Student: What is the target, and where does the binder sit?

Tutor: It is a DUF4258 domain-containing protein from Actinomycetota, possibly just one domain of it. The site spans the end of a helix and nearby strands and loops, mixing acidic side chains with small nonpolar ones.

Student: Here is the target sequence: MVLTDHVFDKVRSIDMTLAEFEELLGGGAVIEEAAVDDGVKELVLIIEWTRPLHVVVVVDDIREEERIVTVYEPDKERWSADYKVRKP

And here is the starting nanobody, numbered sequentially along its chain: QVQLQESGGGLVQPGGSLRLSCAASGTIFSLNEMGWYRQAPGKERELVASISPLGNTKYAESVEGRFTISRDNVKNTLYLQMNSLKPEDTAMYYCRDERRGSWGQGTQVTVSS

The predicted pose of the binder on its target:
């Protein structure tokens, strides 16, 4: 798992340890994916925290690692009630 | 594509033991929470055990103390050691990659005298 300082600060700002983040991400649901130059970009939904989270990751199967691009709480006005589908 | 292949099922007498395996490919196994589920005829599929990327385990009450889930992240293989088997453990057993929602085809476990 590869994190920037920005992402690390984001995780800490919601009172989540890195161990909790790794566990929740591993059990999260991939709701979108797309091929990119160095792997597969995934949007992962985490429901098992105090509020829903979206995590954007790039998974590199060759290096067997994931890079965390961003973490955010999905906007209910932009997402369906289950946070899986974008609203128009 | 995630591919999951279960093996190790079979027919055993009550009190016997079996070890199930699930070989995974098409995913970074070490990053994913993995689970064993079972489905008996006429019943809904239920969680039996799960194991997190860091090795934390959960068990259904009906199997706790008798079943042990484990993983080998080098071989990309999930295991279920089943001891003290009972007729009510009879079911098709499925491996699941919890992050991708992918299922294996299942392996039959039958506990009968």
């Amino acid at each position: 798992m590869v994190l920037t300082d920005h992402v690390f600060d984001k995780v800490r700002s919601i009172d989540m340890t890195l161990a909790e983040f790794e566990e929740l991400l591993g059990g999260g649901a991939v709701i979108e994916e797309a091929a990119v130059d160095d792997g597969v970009k995934e949007l992962v939904l985490i429901i098992e925290w105090t509020r829903p989270l979206h995590v954007v990751v790039v998974v590199d199967d060759i290096r067997e690692e994931e890079r965390i691009v961003t973490v955010y709480e999905p906007d209910k006005e932009r997402w369906s009630a289950d946070y899986k589908v974008r609203k128009p | 594509q995630v591919q999951l292949q279960e093996s190790g099922g079979g027919l055993v007498q009550p009190g016997g033991s079996l070890r199930l395996s699930c070989a995974a490919s098409g995913t970074i196994f070490s990053l994913n929470e993995m689970g064993w589920y079972r489905q008996a005829p006429g019943k809904e599929r239920e969680l039996v055990a799960s194991i997190s990327p860091l090795g934390n385990t959960k068990y259904a009450e009906s199997v706790e103390g008798r079943f042990t889930i484990s993983r080998d992240n080098v071989k990309n293989t999930l295991y279920l050691q089943m001891n003290s088997l009972k007729p009510e453990d009879t079911a098709m057993y499925y491996c699941r990659d919890e992050r991708r929602g992918s299922w294996g085809q299942g392996t039959q476990v039958t506990v009968s005298s």

How far can we trust the answers?

Tutor: The structures and outcomes are all computed rather than measured, so even a sensible effect on binding remains a prediction.

Student: The starting sequence is our working design. What does Leu54Tyr in CDR2 do?

Tutor: Predicted binding is reduced. Leu54 rests against the target's Ala19, Glu22 and Glu23, with a backbone hydrogen bond to Glu23. The tyrosine design has no reliable placement, perhaps because a ring fits this helical surface poorly.

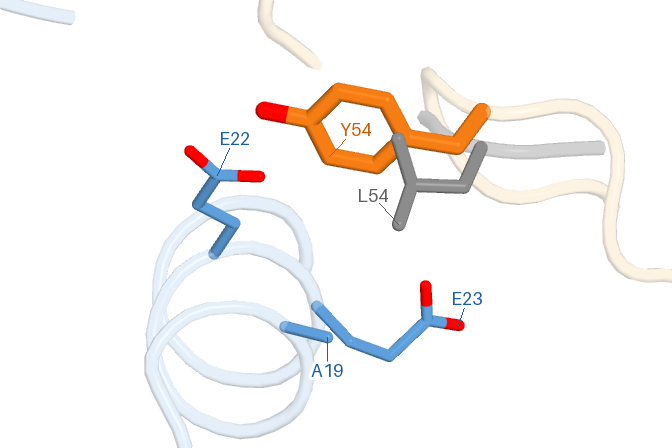
Leu54Tyr beside target Ala19, Glu22 and Glu23, with the old side chain gray, the new one orange and target residues blue. The close-ups each come from a single predicted structure, whose polar contacts are dashed; the text goes by what most predictions agree on, which may be fewer bonds.

Student: What about Glu33Ile in CDR1?

Tutor: That reduces predicted binding. The binder's Glu33 makes a backbone-to-backbone hydrogen bond with target Gly26 and lies against Gly27. Isoleucine's branching might disturb that close approach, but the complex is too uncertain to tell.

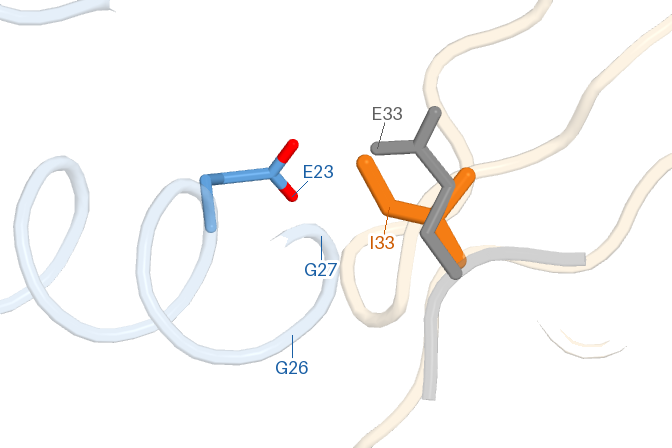
Glu33Ile with target Glu23, Gly26 and Gly27.

Student: And Ser52Asp in CDR2?

Tutor: Predicted binding is sharply reduced. Ser52 hydrogen-bonds to target Glu23, and with aspartate no dependable pose emerges. Replacing a hydroxyl donor with a negative charge probably turns attraction into repulsion.

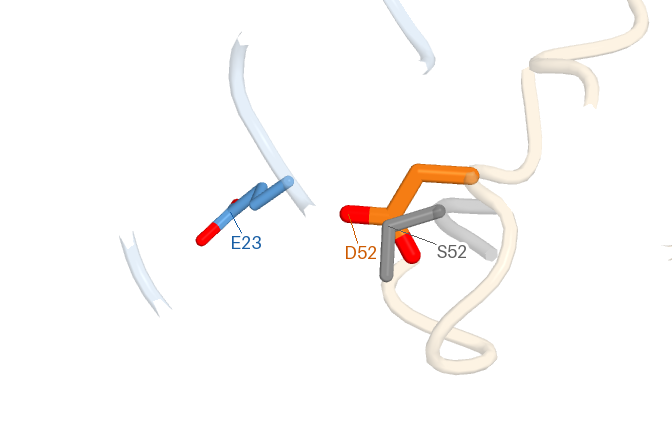
Ser52Asp with target Glu23.

Student: How does Leu31Ser/Arg99Asp fare?

Tutor: The pair brings a large reduction in predicted binding and leaves the docking unresolved. Leu31 touches target Glu66. Arg99, in CDR3, forms salt bridges with the target's Glu42 and Glu66, packs against Leu25 and Gly26, and shares a backbone hydrogen bond with Val30. Reversing its charge looks costly, though either substitution could contribute.

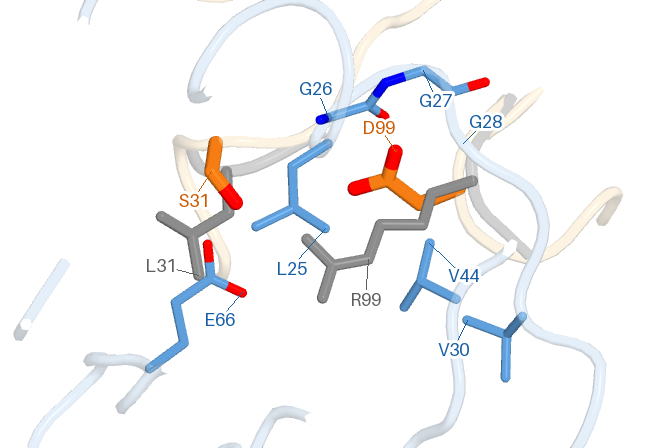
Leu31Ser/Arg99Asp laid onto the working design's pose, near target Leu25, Gly26, Val30 and Glu66.

Student: What happens with Arg99Val?

Tutor: Predicted binding is greatly reduced, and the binder's position becomes uncertain. Valine is short and neutral, so it presumably cannot replace arginine's reach or its salt bridges to target Glu42 and Glu66.

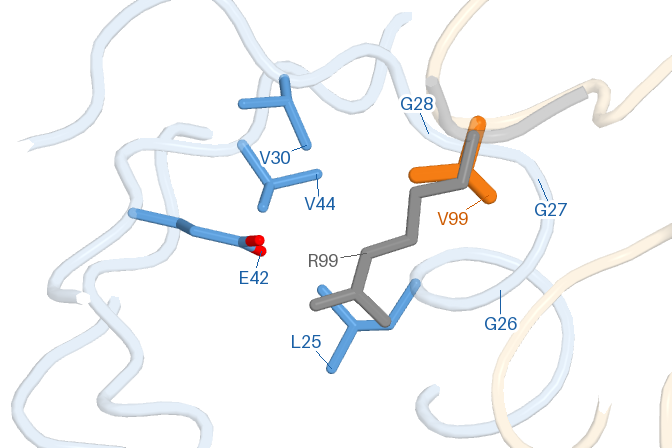
Arg99Val laid onto the working design's pose, near target Leu25, Gly26, Val30 and Glu42.

Student: And Leu54Phe?

Tutor: There is a steep reduction in predicted binding, with no trustworthy arrangement. Phenylalanine is hydrophobic like leucine, so shape may be what matters against target Ala19, Glu22 and Glu23.

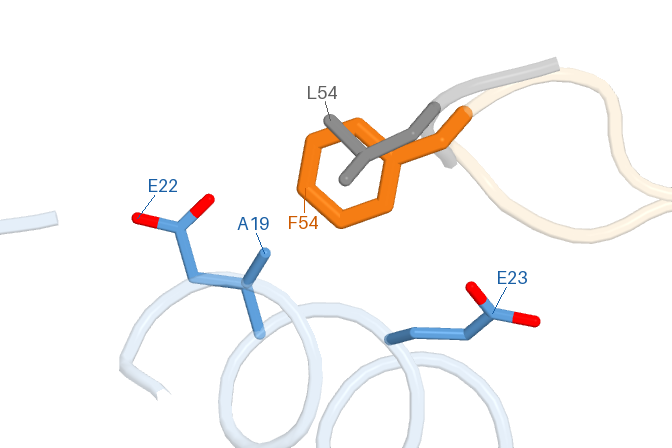
Leu54Phe with target Ala19, Glu22 and Glu23.

Student: What does Arg99Tyr/Arg100Asn give?

Tutor: Much reduced predicted binding, and no settled complex. Arg100 ordinarily lies against target Val30 and joins Arg99 in pairing with Glu42. Removing both positive charges probably weakens attraction to that acidic patch, but their shares cannot be separated.

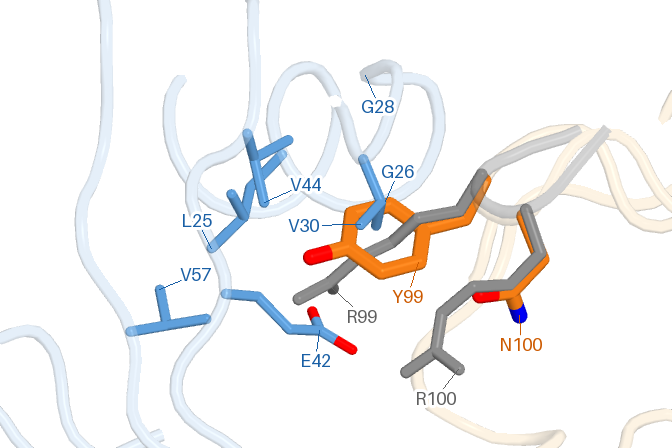
Arg99Tyr/Arg100Asn laid onto the working design's pose, near target Leu25, Gly26, Val30 and Glu42.

Student: How about Asn32Ser/Arg99His?

Tutor: Predicted binding is strongly reduced, and the pose is in doubt. Asn32 only brushes target Gly26, while Arg99 carries salt bridges that a shorter, mostly neutral histidine is unlikely to keep. This design alone cannot apportion the loss.

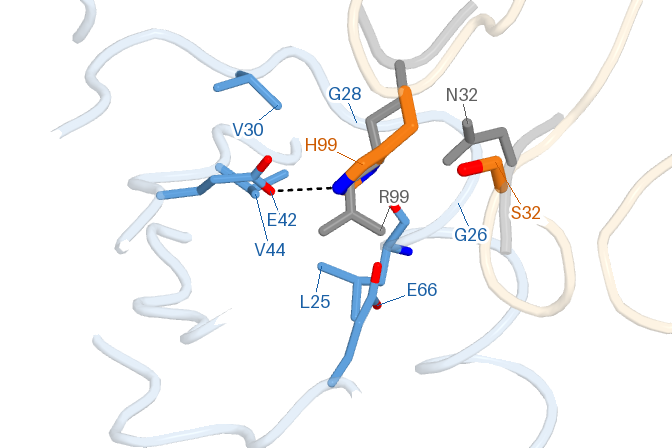
Asn32Ser/Arg99His with target Leu25, Gly26, Val30, Glu42 and Glu66.

Student: And Ile28Leu/Leu54Phe?

Tutor: Together they reduce predicted binding heavily, leaving no credible placement. Ile28, in CDR1, nestles against the target's Val59, Asp61 and Glu64. Since Leu54Phe alone causes a large loss, we learn little about leucine at 28.

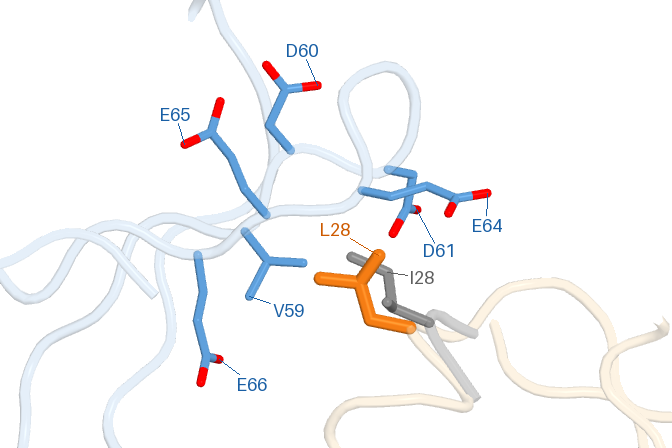
Ile28Leu with target Val59, Asp61 and Glu64.

Student: What is the effect of Pro53Leu?

Tutor: Predicted binding is reduced. Pro53 merely grazes the target's Glu22, Glu23 and Gly26, yet the leucine design cannot be placed with assurance. Proline's rigidity may shape CDR2 so that its neighbours meet Glu23.

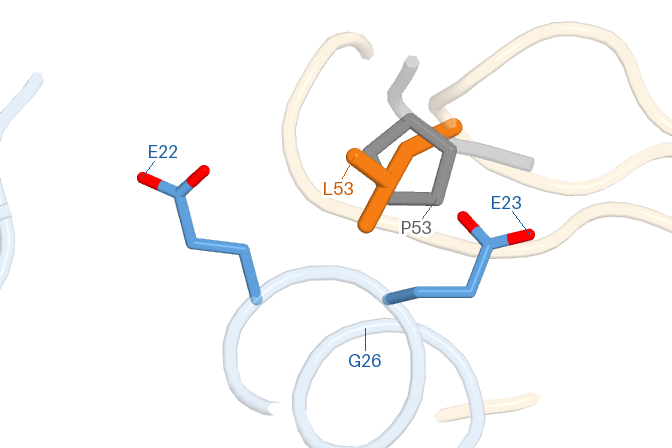
Pro53Leu with target Glu22, Glu23 and Gly26.

Student: And Glu33Gly?

Tutor: It leaves predicted binding reduced and the pose unclear. Glycine could still make the backbone bond to target Gly26, but it adds flexibility and offers no side chain to Gly27. With the isoleucine result, this suggests that the glutamate side chain itself helps.

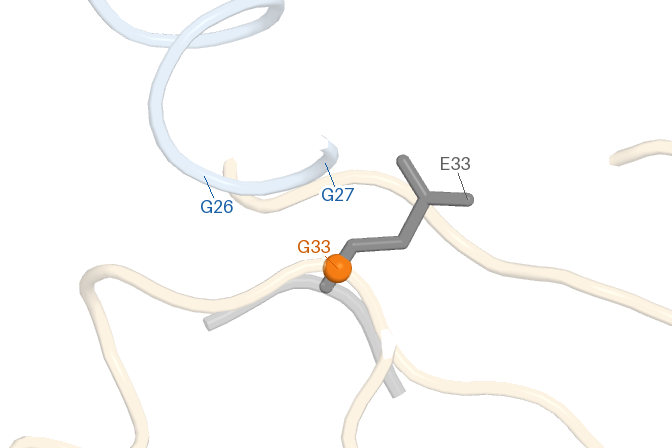
Glu33Gly with target Gly26 and Gly27.

Student: What about Leu54Trp?

Tutor: The reduction in predicted binding is large, with no convincing fit. Tyrosine, phenylalanine and tryptophan all do worse than leucine, so the surface by target Ala19 and Glu23 seems ill suited to rings.

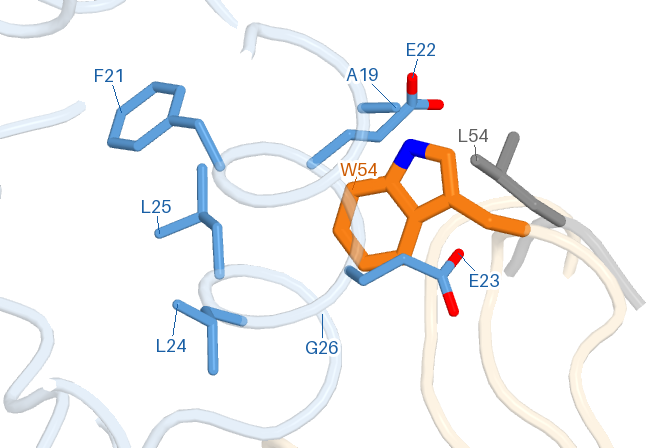
Leu54Trp laid onto the working design's pose, near target Ala19, Glu22 and Glu23.

Student: And Arg99His by itself?

Tutor: Predicted binding is reduced, with the docking again uncertain, probably because histidine cannot replace the salt bridges to target Glu42 and Glu66. The loss is smaller than with Asn32Ser/Arg99His, hinting that serine at 32 adds a cost there.

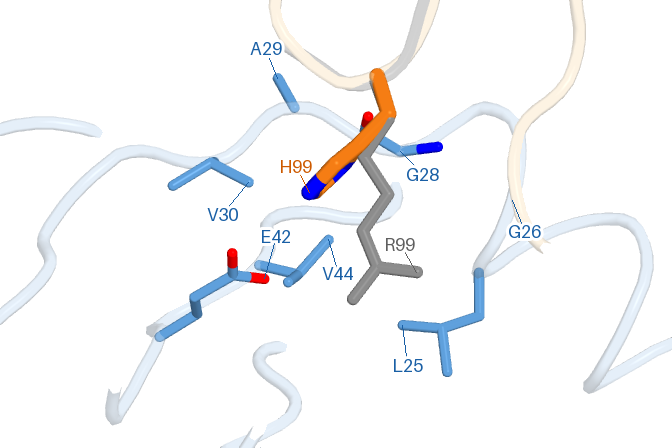
Arg99His laid onto the working design's pose, near target Leu25, Gly26, Val30 and Glu42.

Student: What comes of Ser30Lys/Leu31Tyr in CDR1?

Tutor: Predicted binding is improved. Ser30 has no lasting target contact, whereas lysine hydrogen-bonds to the backbone of target Glu64. Leu31 packs only against target Glu66, while tyrosine covers Met1, Glu65 and Glu66 and hydrogen-bonds to the Met1 backbone. The binder's Pro53 also settles against target Glu23. Longer side chains with hydrogen-bond donors seem to suit this acidic edge, though neither can be credited alone. Both enter the working design.

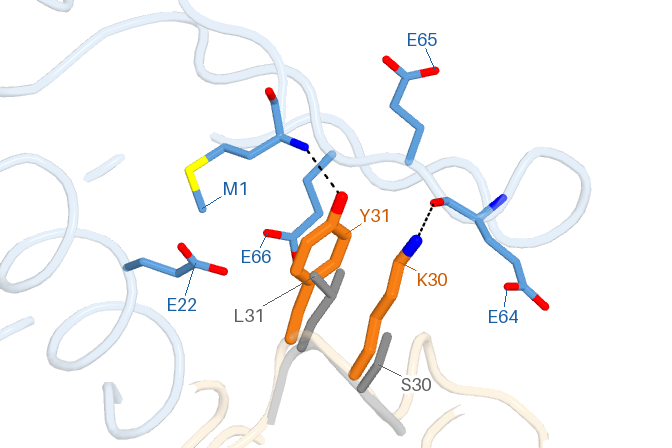
Ser30Lys/Leu31Tyr with target Met1, Glu64, Glu65 and Glu66.

Student: On that background, what does Asn32Thr do?

Tutor: Predicted binding is greatly improved, and the working design keeps it. The contacts do not explain why: threonine skims target Gly26 just as asparagine does, and Pro53 loses its packing against target Glu23. Threonine might favor a useful CDR1 shape, but that is conjecture.

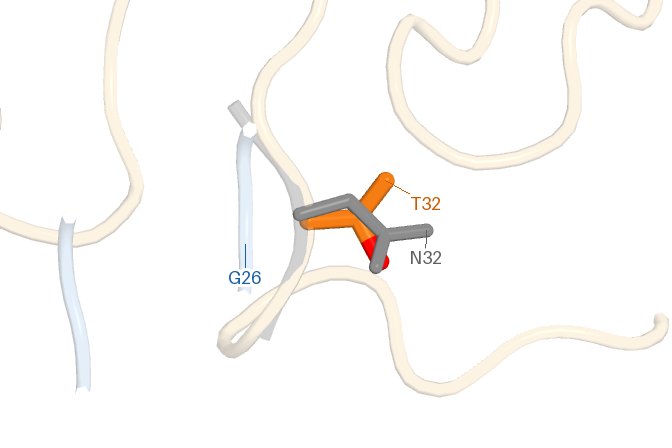
Asn32Thr with target Gly26.

Student: And Arg100Lys?

Tutor: Predicted binding is much reduced, so arginine stays. Lysine keeps the contacts with target Val30 and Glu42 and adds a salt bridge to the target's own Glu33, while the binder's Lys30 bonds to the Glu64 backbone. Nothing there accounts for the loss. Arginine's broad, flat charged group may fit in a way that charge alone cannot match.

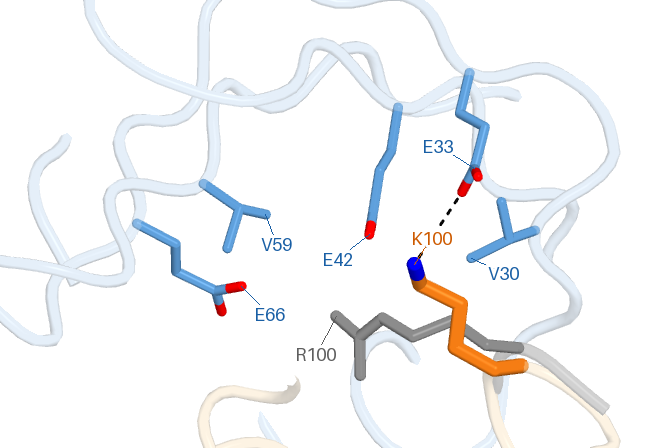
Arg100Lys with target Val30, Glu33, Glu42 and Glu66.

Student: What about Phe29Val?

Tutor: It improves predicted binding and joins the working design. Neither side chain makes a persistent target contact. However, the binder's Gly26 gains a backbone hydrogen bond to target Asp61, and Pro53 packs against target Glu22 and Glu23. The effect is probably indirect, with the smaller residue letting CDR1 resettle.

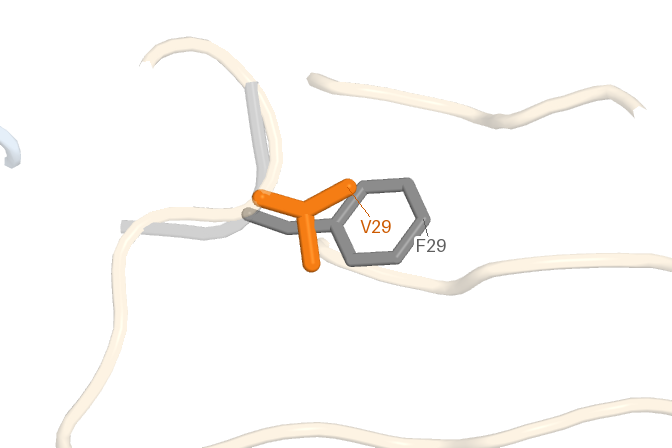
Phe29Val, with no target residue close enough to be drawn.

Student: Which design comes out best overall?

Tutor: The one carrying Phe29Val/Ser30Lys/Leu31Tyr/Asn32Thr, all in CDR1. Its predicted binding is greatly improved over the start, and its interface is modelled with confidence.

Its sequence is: QVQLQESGGGLVQPGGSLRLSCAASGTIVKYTEMGWYRQAPGKERELVASISPLGNTKYAESVEGRFTISRDNVKNTLYLQMNSLKPEDTAMYYCRDERRGSWGQGTQVTVSS

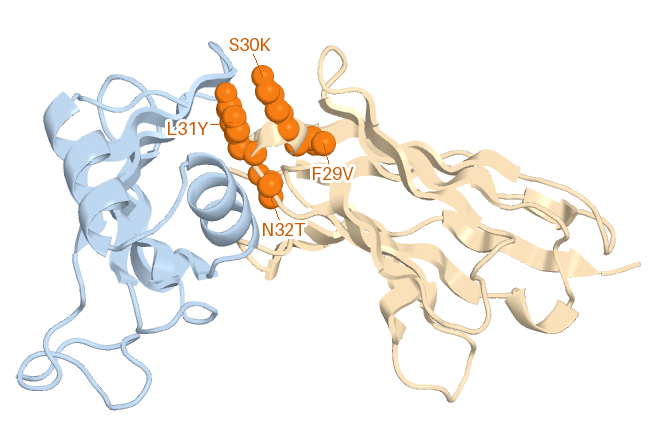
The whole final complex, with the target pale blue, the binder pale orange and side chains that differ from the start as orange spheres.

Student: So what does this target want from a binder?

Tutor: The predictions favor arginines at 99 and 100 in CDR3, pairing with the target's Glu42 and Glu66 and packing around Val30. In CDR2 they favor neutral hydrogen-bonding side chains, Ser52 and Asn56, facing target Glu23, with Pro53 and Leu54 against the helix.

In CDR1, the favored design keeps Ile28 on target Val59 and Glu33 by the target's Gly26 and Gly27, and adds Tyr31 against Met1 and Glu66. Lys30 accompanies that tyrosine, although its hydrogen bond is absent from the final interface. Val29 and Thr32 help despite little direct contact.

The predictions disfavor a negative charge at 52, leucine at 53, aromatic rings at 54, isoleucine or glycine at 33, and every tested replacement of the two arginines, even lysine at 100.